Side-chain preferences of a minibinder against a DUF3168 protein

A tyrosine stands on an exposed strand of the DUF3168 domain-containing protein from Bacillota, amid a surface of aromatic, aliphatic and polar side chains. This surface is the target of a 71-residue minibinder. All structures and effects on binding described here are computed, not measured.

Target sequence: MYDINLELRDILKQIDGVNVCFAYPDNFNKLPAIAYYTLTDKGSMSYDNTVVTNDTTVQIDIYADYPQTCFELSERVYKLLTDNEYYHEMTMDVPNPDDKSIKHKTMRFTKVVERND

Starting binder sequence: QEEREFQDLMRQAREEFRQVVEQSEDSPDGLSPASLRRFAQNQLRVYLAQYSGFSEEFLERFRRKWAELVQ

Predicted starting complex, target first:
């Protein structure tokens, strides 16, 4: 079985000086942090009564003390994921009105994963 | 038109939250119940930012439905 979360973790850990975690950091004492989460939802195109492909959407969240840090990390994430056949869907800043010291940028990518039975 | 988008967003959000809970339950690196609540608050901020161009009625309605969903 293809495990996108494991692949994402391995790819993102190539970025030095970043706390890589599943879904959400346990605490914000180790910034910058990058969280990954799989948003798998699409049924695959099927012929011959088999599932041929599966479109998996992934979300990458970047948290940092400074907006420039979020930007620089987003550029590195973009290159690393597009080099590994992820297709970029969007990047946007996410305000945190409860704590303006935390800068948050979210990214979404799609990867087409072939399923062979 | 906004109603169709709202129903689509709710369907998506409900499924995505279910998947996080499922992935968390199946993994030793999964989120504690407290961390899952913090993730839910963070994810609300993501959806609100994504749909910031929609009416305030849309956004407030989603906020209420999201609170119901994650409880």
């Amino acid at each position: 079985m293809y495990d996108i979360n494991l692949e994402l973790r391995d790819i993102l850990k190539q970025i030095d000086g970043v706390n890589v975690c599943f879904a959400y950091p346990d605490n914000f004492n180790k910034l910058p942090a990058i969280a990954y989460y799989t948003l798998t939802d699409k049924g695959s195109m099927s012929y011959d009564n088999t599932v041929v492909t599966n479109d998996t959407t992934v979300q990458i969240d970047i948290y940092a003390d400074y907006p420039q840090t979020c930007f620089e990390l987003s550029e590195r994430v973009y290159k690393l994921l597009t080099d590994n056949e992820y297709y970029h869907e969007m990047t946007m800043d996410v305000p945190n009105p409860d704590d303006k010291s935390i800068k948050h940028k979210t990214m979404r990518f799609t990867k087409v994963v072939e399923r062979n039975d | 038109q906004e109603e169709r988008e709202f129903q689509d967003l709710m369907r998506q959000a409900r499924e995505e939250f279910r998947q996080v809970v499922e992935q968390s339950e199946d993994s030793p690196d999964g989120l504690s119940p407290a961390s899952l609540r913090r993730f839910a608050q963070n994810q609300l901020r993501v959806y609100l930012a994504q749909y910031s161009g929609f009416s305030e009625e849309f956004l407030e309605r989603f906020r209420r439905k999201w609170a119901e969903l994650v409880q």

That tyrosine, Tyr37, meets binder Val20 from helix 1 and Phe39 from helix 2. Helix 1 also runs past target Leu39 and Thr40, the connecting loop covers target Phe22, and helix 2 extends from target Tyr24 to Met92. Each mutant is made from, and compared with, the best design so far, called the incumbent.

The mutant V20E/R38M/R45G/Q50S is expected to be a far weaker binder than the starting design. The original side chains touch target Tyr37, Tyr24, Asn96 and Met92, respectively, but the mutant cannot be placed reliably. A charge against Tyr37 or a helix-loosening glycine could be responsible, although neither is tested alone.

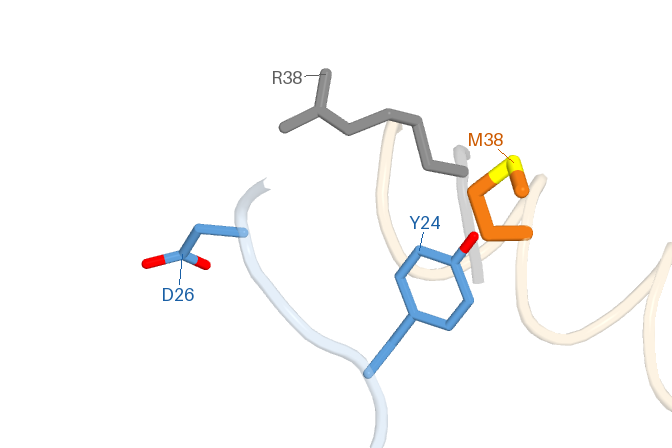
R38M beside target Tyr24 and Asp26, with the old side chain gray, the new one orange and target residues blue. Here and below, any dashes link polar atoms that lie close in one sampled model; the text goes by what most predictions agree on, which may be fewer bonds.

F17D is about level with the incumbent by the score and is not kept. Neither residue at this helix 1 position makes lasting contact with the target, which may explain why so drastic a chemical change matters so little.

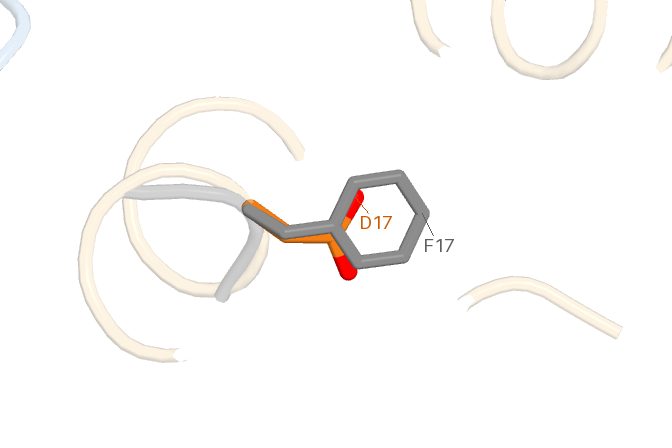
F17D, with no target residue near enough to draw.

N42S is strongly favored by the calculation and becomes the incumbent. On helix 2, Asn42 lies against target Tyr24 and Tyr63 and hydrogen-bonds to the latter. Serine keeps that bond and the Tyr24 contact without pressing on Tyr63, while binder Glu16 loses its salt bridge to target Arg108. The shorter side chain plausibly supplies the same bond with less crowding.

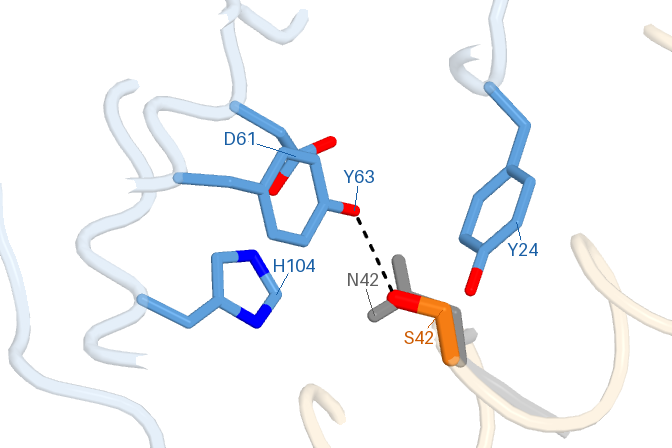
N42S among target Tyr24, Asp61, Tyr63 and His104.

D29E/L31I/V46S/A49I is a much poorer predicted binder. In the binder loop, position 29 loses its marginal contacts, and Ile31 keeps target Phe22 but gives up Ala23. On helix 2, Val46 rests on target Val94 and Thr106, whereas serine only grazes Met92 and Val94; Ile49 has the same partners as alanine. Lost nonpolar packing may outweigh the polar bonds gained elsewhere.

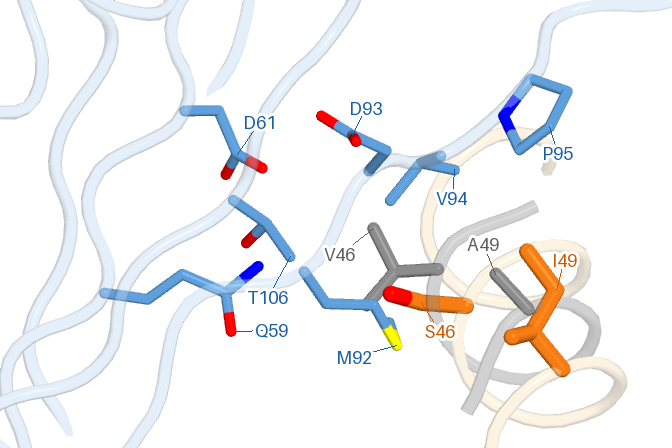
V46S and A49I near target Met92, Val94 and Thr106.

D26R/R38G is superior by the score, and both substitutions are carried forward. Position 26 on helix 1 has no stable target partner before or after, and on helix 2 glycine gives up most of the contact that Arg38 makes with target Tyr24. The contacts do not explain the gain.

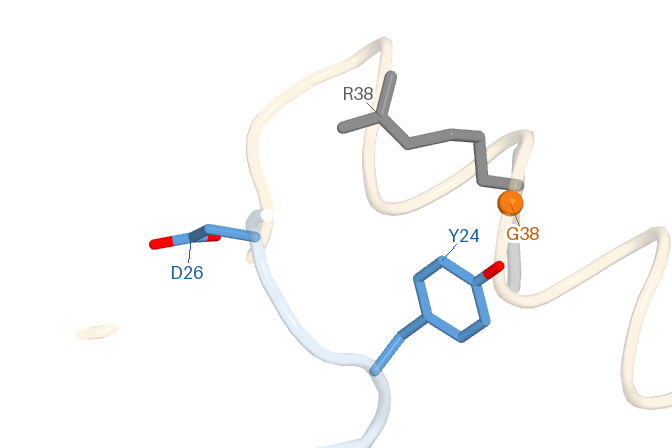
R38G beside target Tyr24 and Asp26.

Q50M is neither favored nor disfavored, so the incumbent stands. Gln50 on helix 2 touches target Met92 and hydrogen-bonds to Arg108, while methionine lies against both. Added packing seems to offset the lost bond.

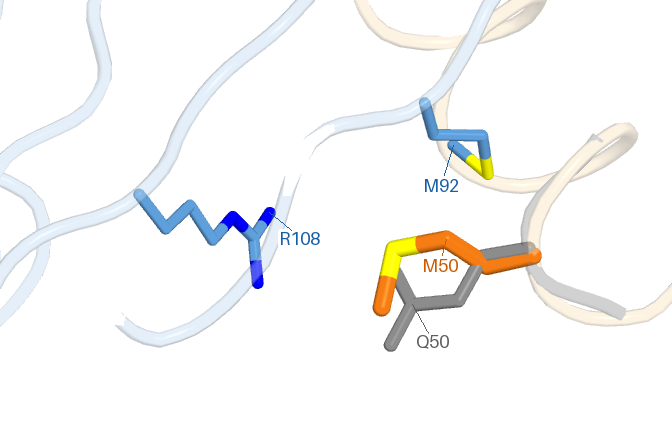
Q50M with target Met92 and Arg108.

By the model, V20L/Q43M/V46I/A49N is much less likely to bind. Leu20 gains a backbone hydrogen bond to target Tyr37 but leaves Phe22. On helix 2, Met43 forfeits the hydrogen bonds of glutamine to target Tyr37 and Gln59, Ile46 spreads onto target Met92 and His104, and Asn49 stays on Met92. Unpartnered polar groups and excess bulk are both possible causes.

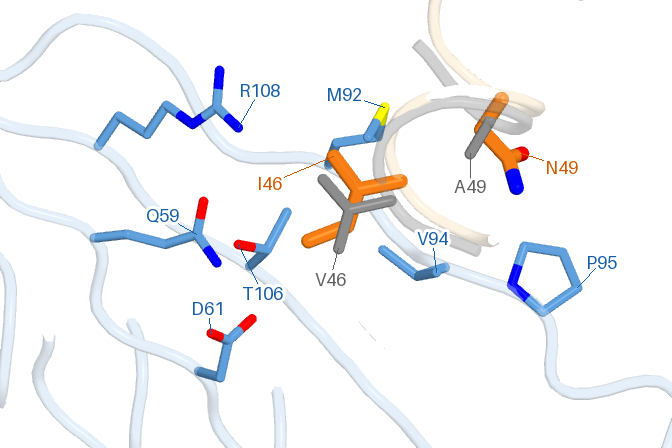
V46I and A49N near target Met92, Val94 and Thr106.

R45N/Q50M leaves predicted binding about where it was and is not adopted. Arg45 on helix 2 leans on target Asn96, whereas asparagine only skims the loop from Val94 to Pro97. Binder Met50 again trades a hydrogen bond for packing. The arginine contact thus appears dispensable, at least in this pairing.

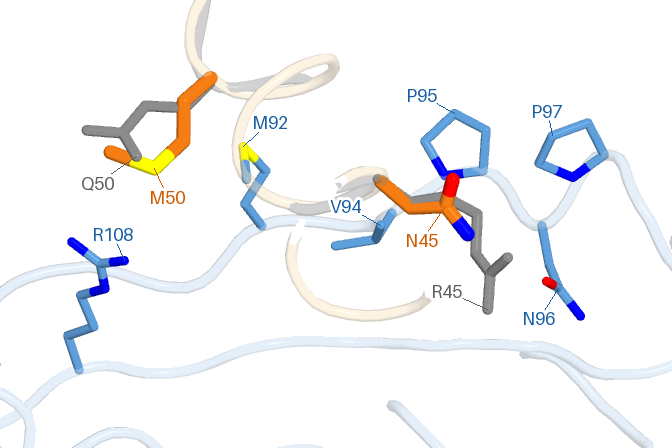
R45N and Q50M with target Met92, Asn96, Pro97 and Arg108.

The calculation disfavors R45I/Y47F. Isoleucine shifts position 45 from target Asn96 to Val94, Pro95 and Pro97, and nearby Phe47 lacks the faint contact of tyrosine with target Arg108. Elsewhere, binder Val20 and Val46 lose target Phe22 and Thr106, respectively, so the new contacts may come at the expense of central packing.

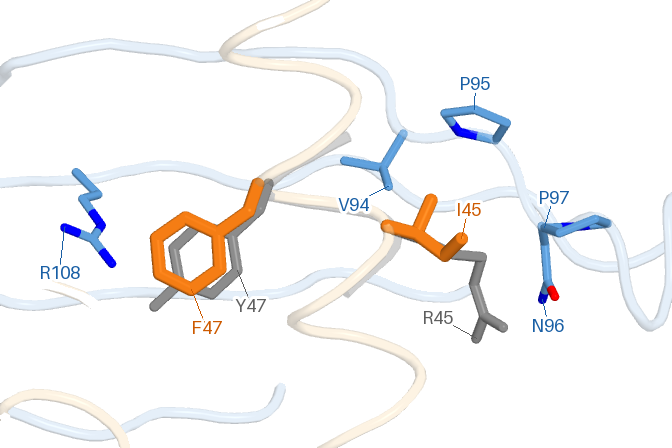
R45I and Y47F near target Val94, Pro95, Pro97 and Arg108.

Q12W/E16V/Q23H/Q43E is expected to be a stronger binder and takes over as the incumbent. On helix 1, Gln12 scarcely reaches target Arg108, but tryptophan covers Leu39, Thr57 and Arg108. Val16 adds target Tyr37 to the existing Leu39 contact, and His23 retains only target Phe22. Binder Glu43 preserves the hydrogen bonds to target Tyr37 and Gln59 and settles against the tyrosine, despite the like charge of Asp61 nearby. Broader nonpolar coverage may help, but this mutant alone cannot apportion credit.

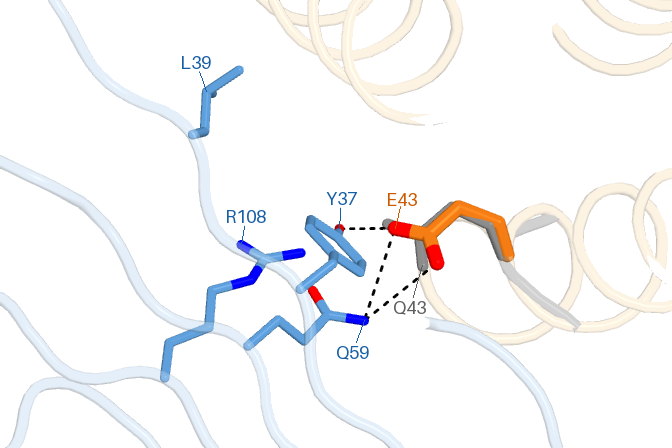
Q43E among target Tyr37, Leu39, Gln59 and Arg108.

The reversion H23Q is far inferior by the score, so histidine stays. Glutamine keeps target Phe22 and recovers its hydrogen bonds to Asn5 and the Thr38 backbone. Farther along helix 1, however, binder Trp12, Glu15 and Val16 lose target Thr57, Leu39 and Tyr37, respectively. His23 therefore matters in this background, perhaps because the glutamine bonds draw the helix into a position that suits those residues less well.

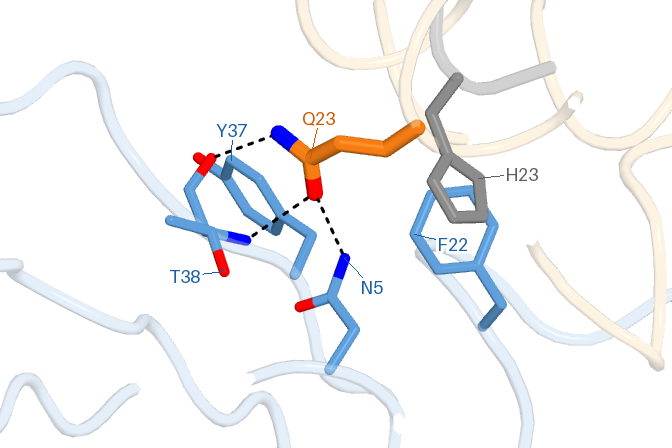
H23Q with target Asn5, Phe22, Tyr37 and Thr38.

Q19E/V20I/L31M/F39Y is heavily disfavored, and the model finds no dependable arrangement for the complex. In the incumbent, Gln19 bonds to the backbone of target Thr40, while Val20, Leu31 and Phe39 together cover target Phe22, Ala23, Tyr24 and Tyr37. This cluster may be too closely fitted for altered shapes or an added hydroxyl, though the new charge at position 19 could also contribute.

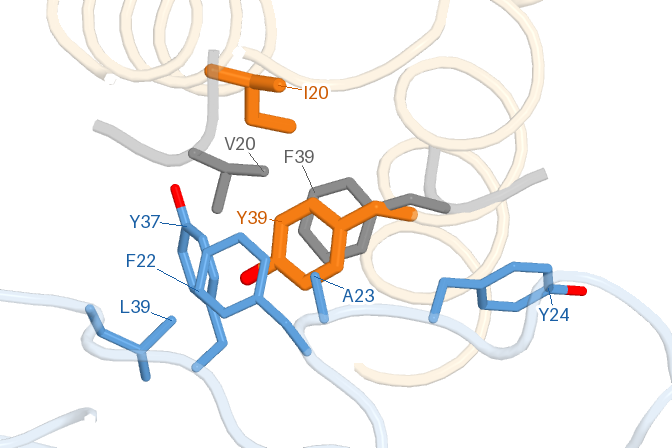
F39Y and V20I near target Phe22, Ala23, Tyr24 and Tyr37.

H23T/S42T/E43A/V46K gives a far weaker predicted binder. Thr23 touches target Asn5 as well as Phe22, Thr42 loses the hydrogen bond to target Tyr63, and Ala43 loses those to target Tyr37 and Gln59. Lys46 keeps the partners of valine and forms a salt bridge with target Asp61. That ion pair apparently cannot repay the missing bonds and the reduced packing of binder Trp12.

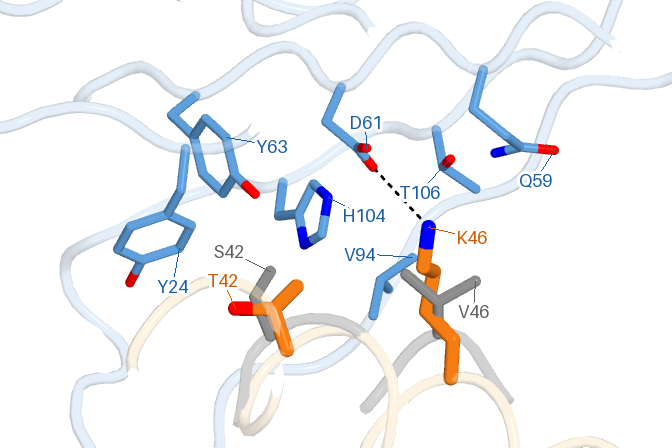
V46K and S42T among target Tyr24, Asp61, Tyr63, Val94 and Thr106.

With S52G, the design is about as likely to bind as before, by the model, and serine is retained. Neither residue at this binder loop position engages the target steadily. Binder Gln19 loses its bond to the target Thr40 backbone at no evident cost.

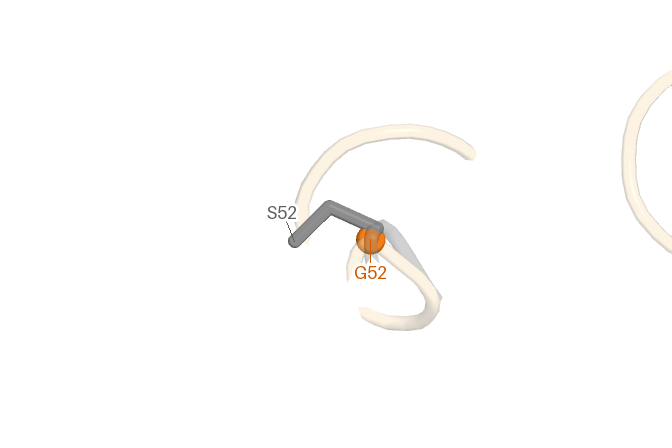
S52G, with no target residue within drawing distance.

F39M/Q50E is expected to bind much more weakly. Methionine keeps target Ala23 and Tyr24 but, unlike Phe39, misses Tyr37. Glu50 turns the hydrogen bond with target Arg108 into a salt bridge, while binder Glu15 and Gln19 come away from target Leu39. Loss of the aromatic ring is a reasonable suspect, although the added charge is not excluded.

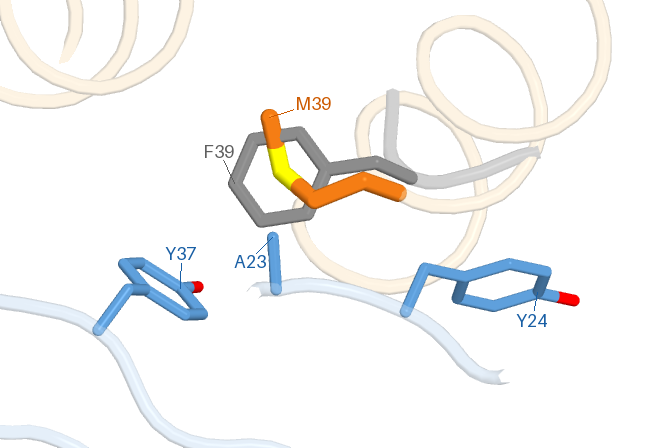
F39M against target Ala23, Tyr24 and Tyr37.

Q50M, made on the present incumbent, is essentially equivalent by the score and is not kept. Methionine gives up the hydrogen bond to target Arg108 and lies against Met90, Met92 and Arg108, again suggesting that this site accepts either chemistry.

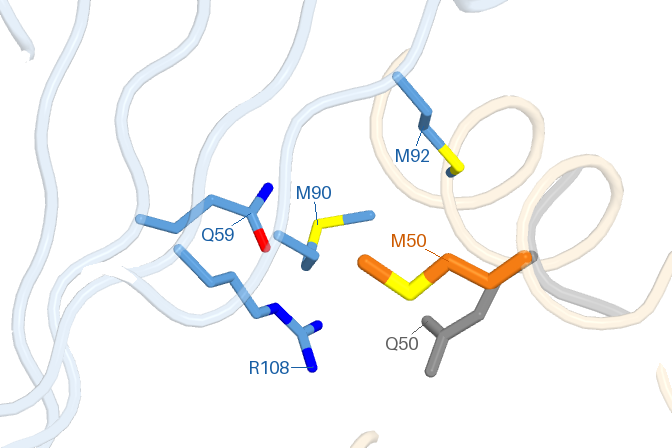
Q50M with target Gln59, Met90, Met92 and Arg108.

The best design overall carries Q12W/E16V/Q23H/D26R/R38G/N42S/Q43E. It is a far better predicted binder than the starting design, and its interface is modelled with confidence.

Final binder sequence: QEEREFQDLMRWAREVFRQVVEHSERSPDGLSPASLRGFAQSELRVYLAQYSGFSEEFLERFRRKWAELVQ

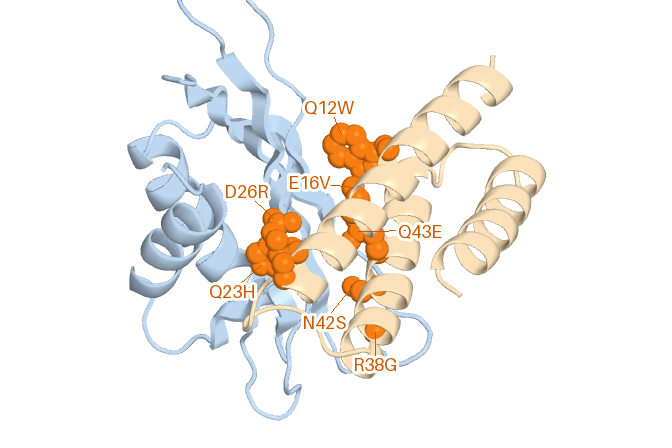
The final complex, with the target pale blue, the binder pale orange and side chains that differ from the start as orange spheres.

The predictions favor a binder that covers target Phe22, Ala23, Tyr24 and Tyr37 with closely fitted nonpolar side chains, here Val20, Leu31 and an aromatic Phe39. The clearest individual preferences are a small serine at binder position 42, bonded to target Tyr63, and histidine over glutamine at position 23, against target Phe22. Combined substitutions give less direct support for a residue at 43 that hydrogen-bonds to target Tyr37 and Gln59, a compact valine at 46 on target Val94 and Thr106, and binder Trp12 and Val16 over target Leu39. Binder position 50 accepts glutamine or methionine, and positions 17 and 52 tolerate the changes tried. The calculation disfavors mutants that reshape the nonpolar cluster or strip the hydrogen bonds at 42 and 43, even where they gain a salt bridge or hydrogen bond elsewhere.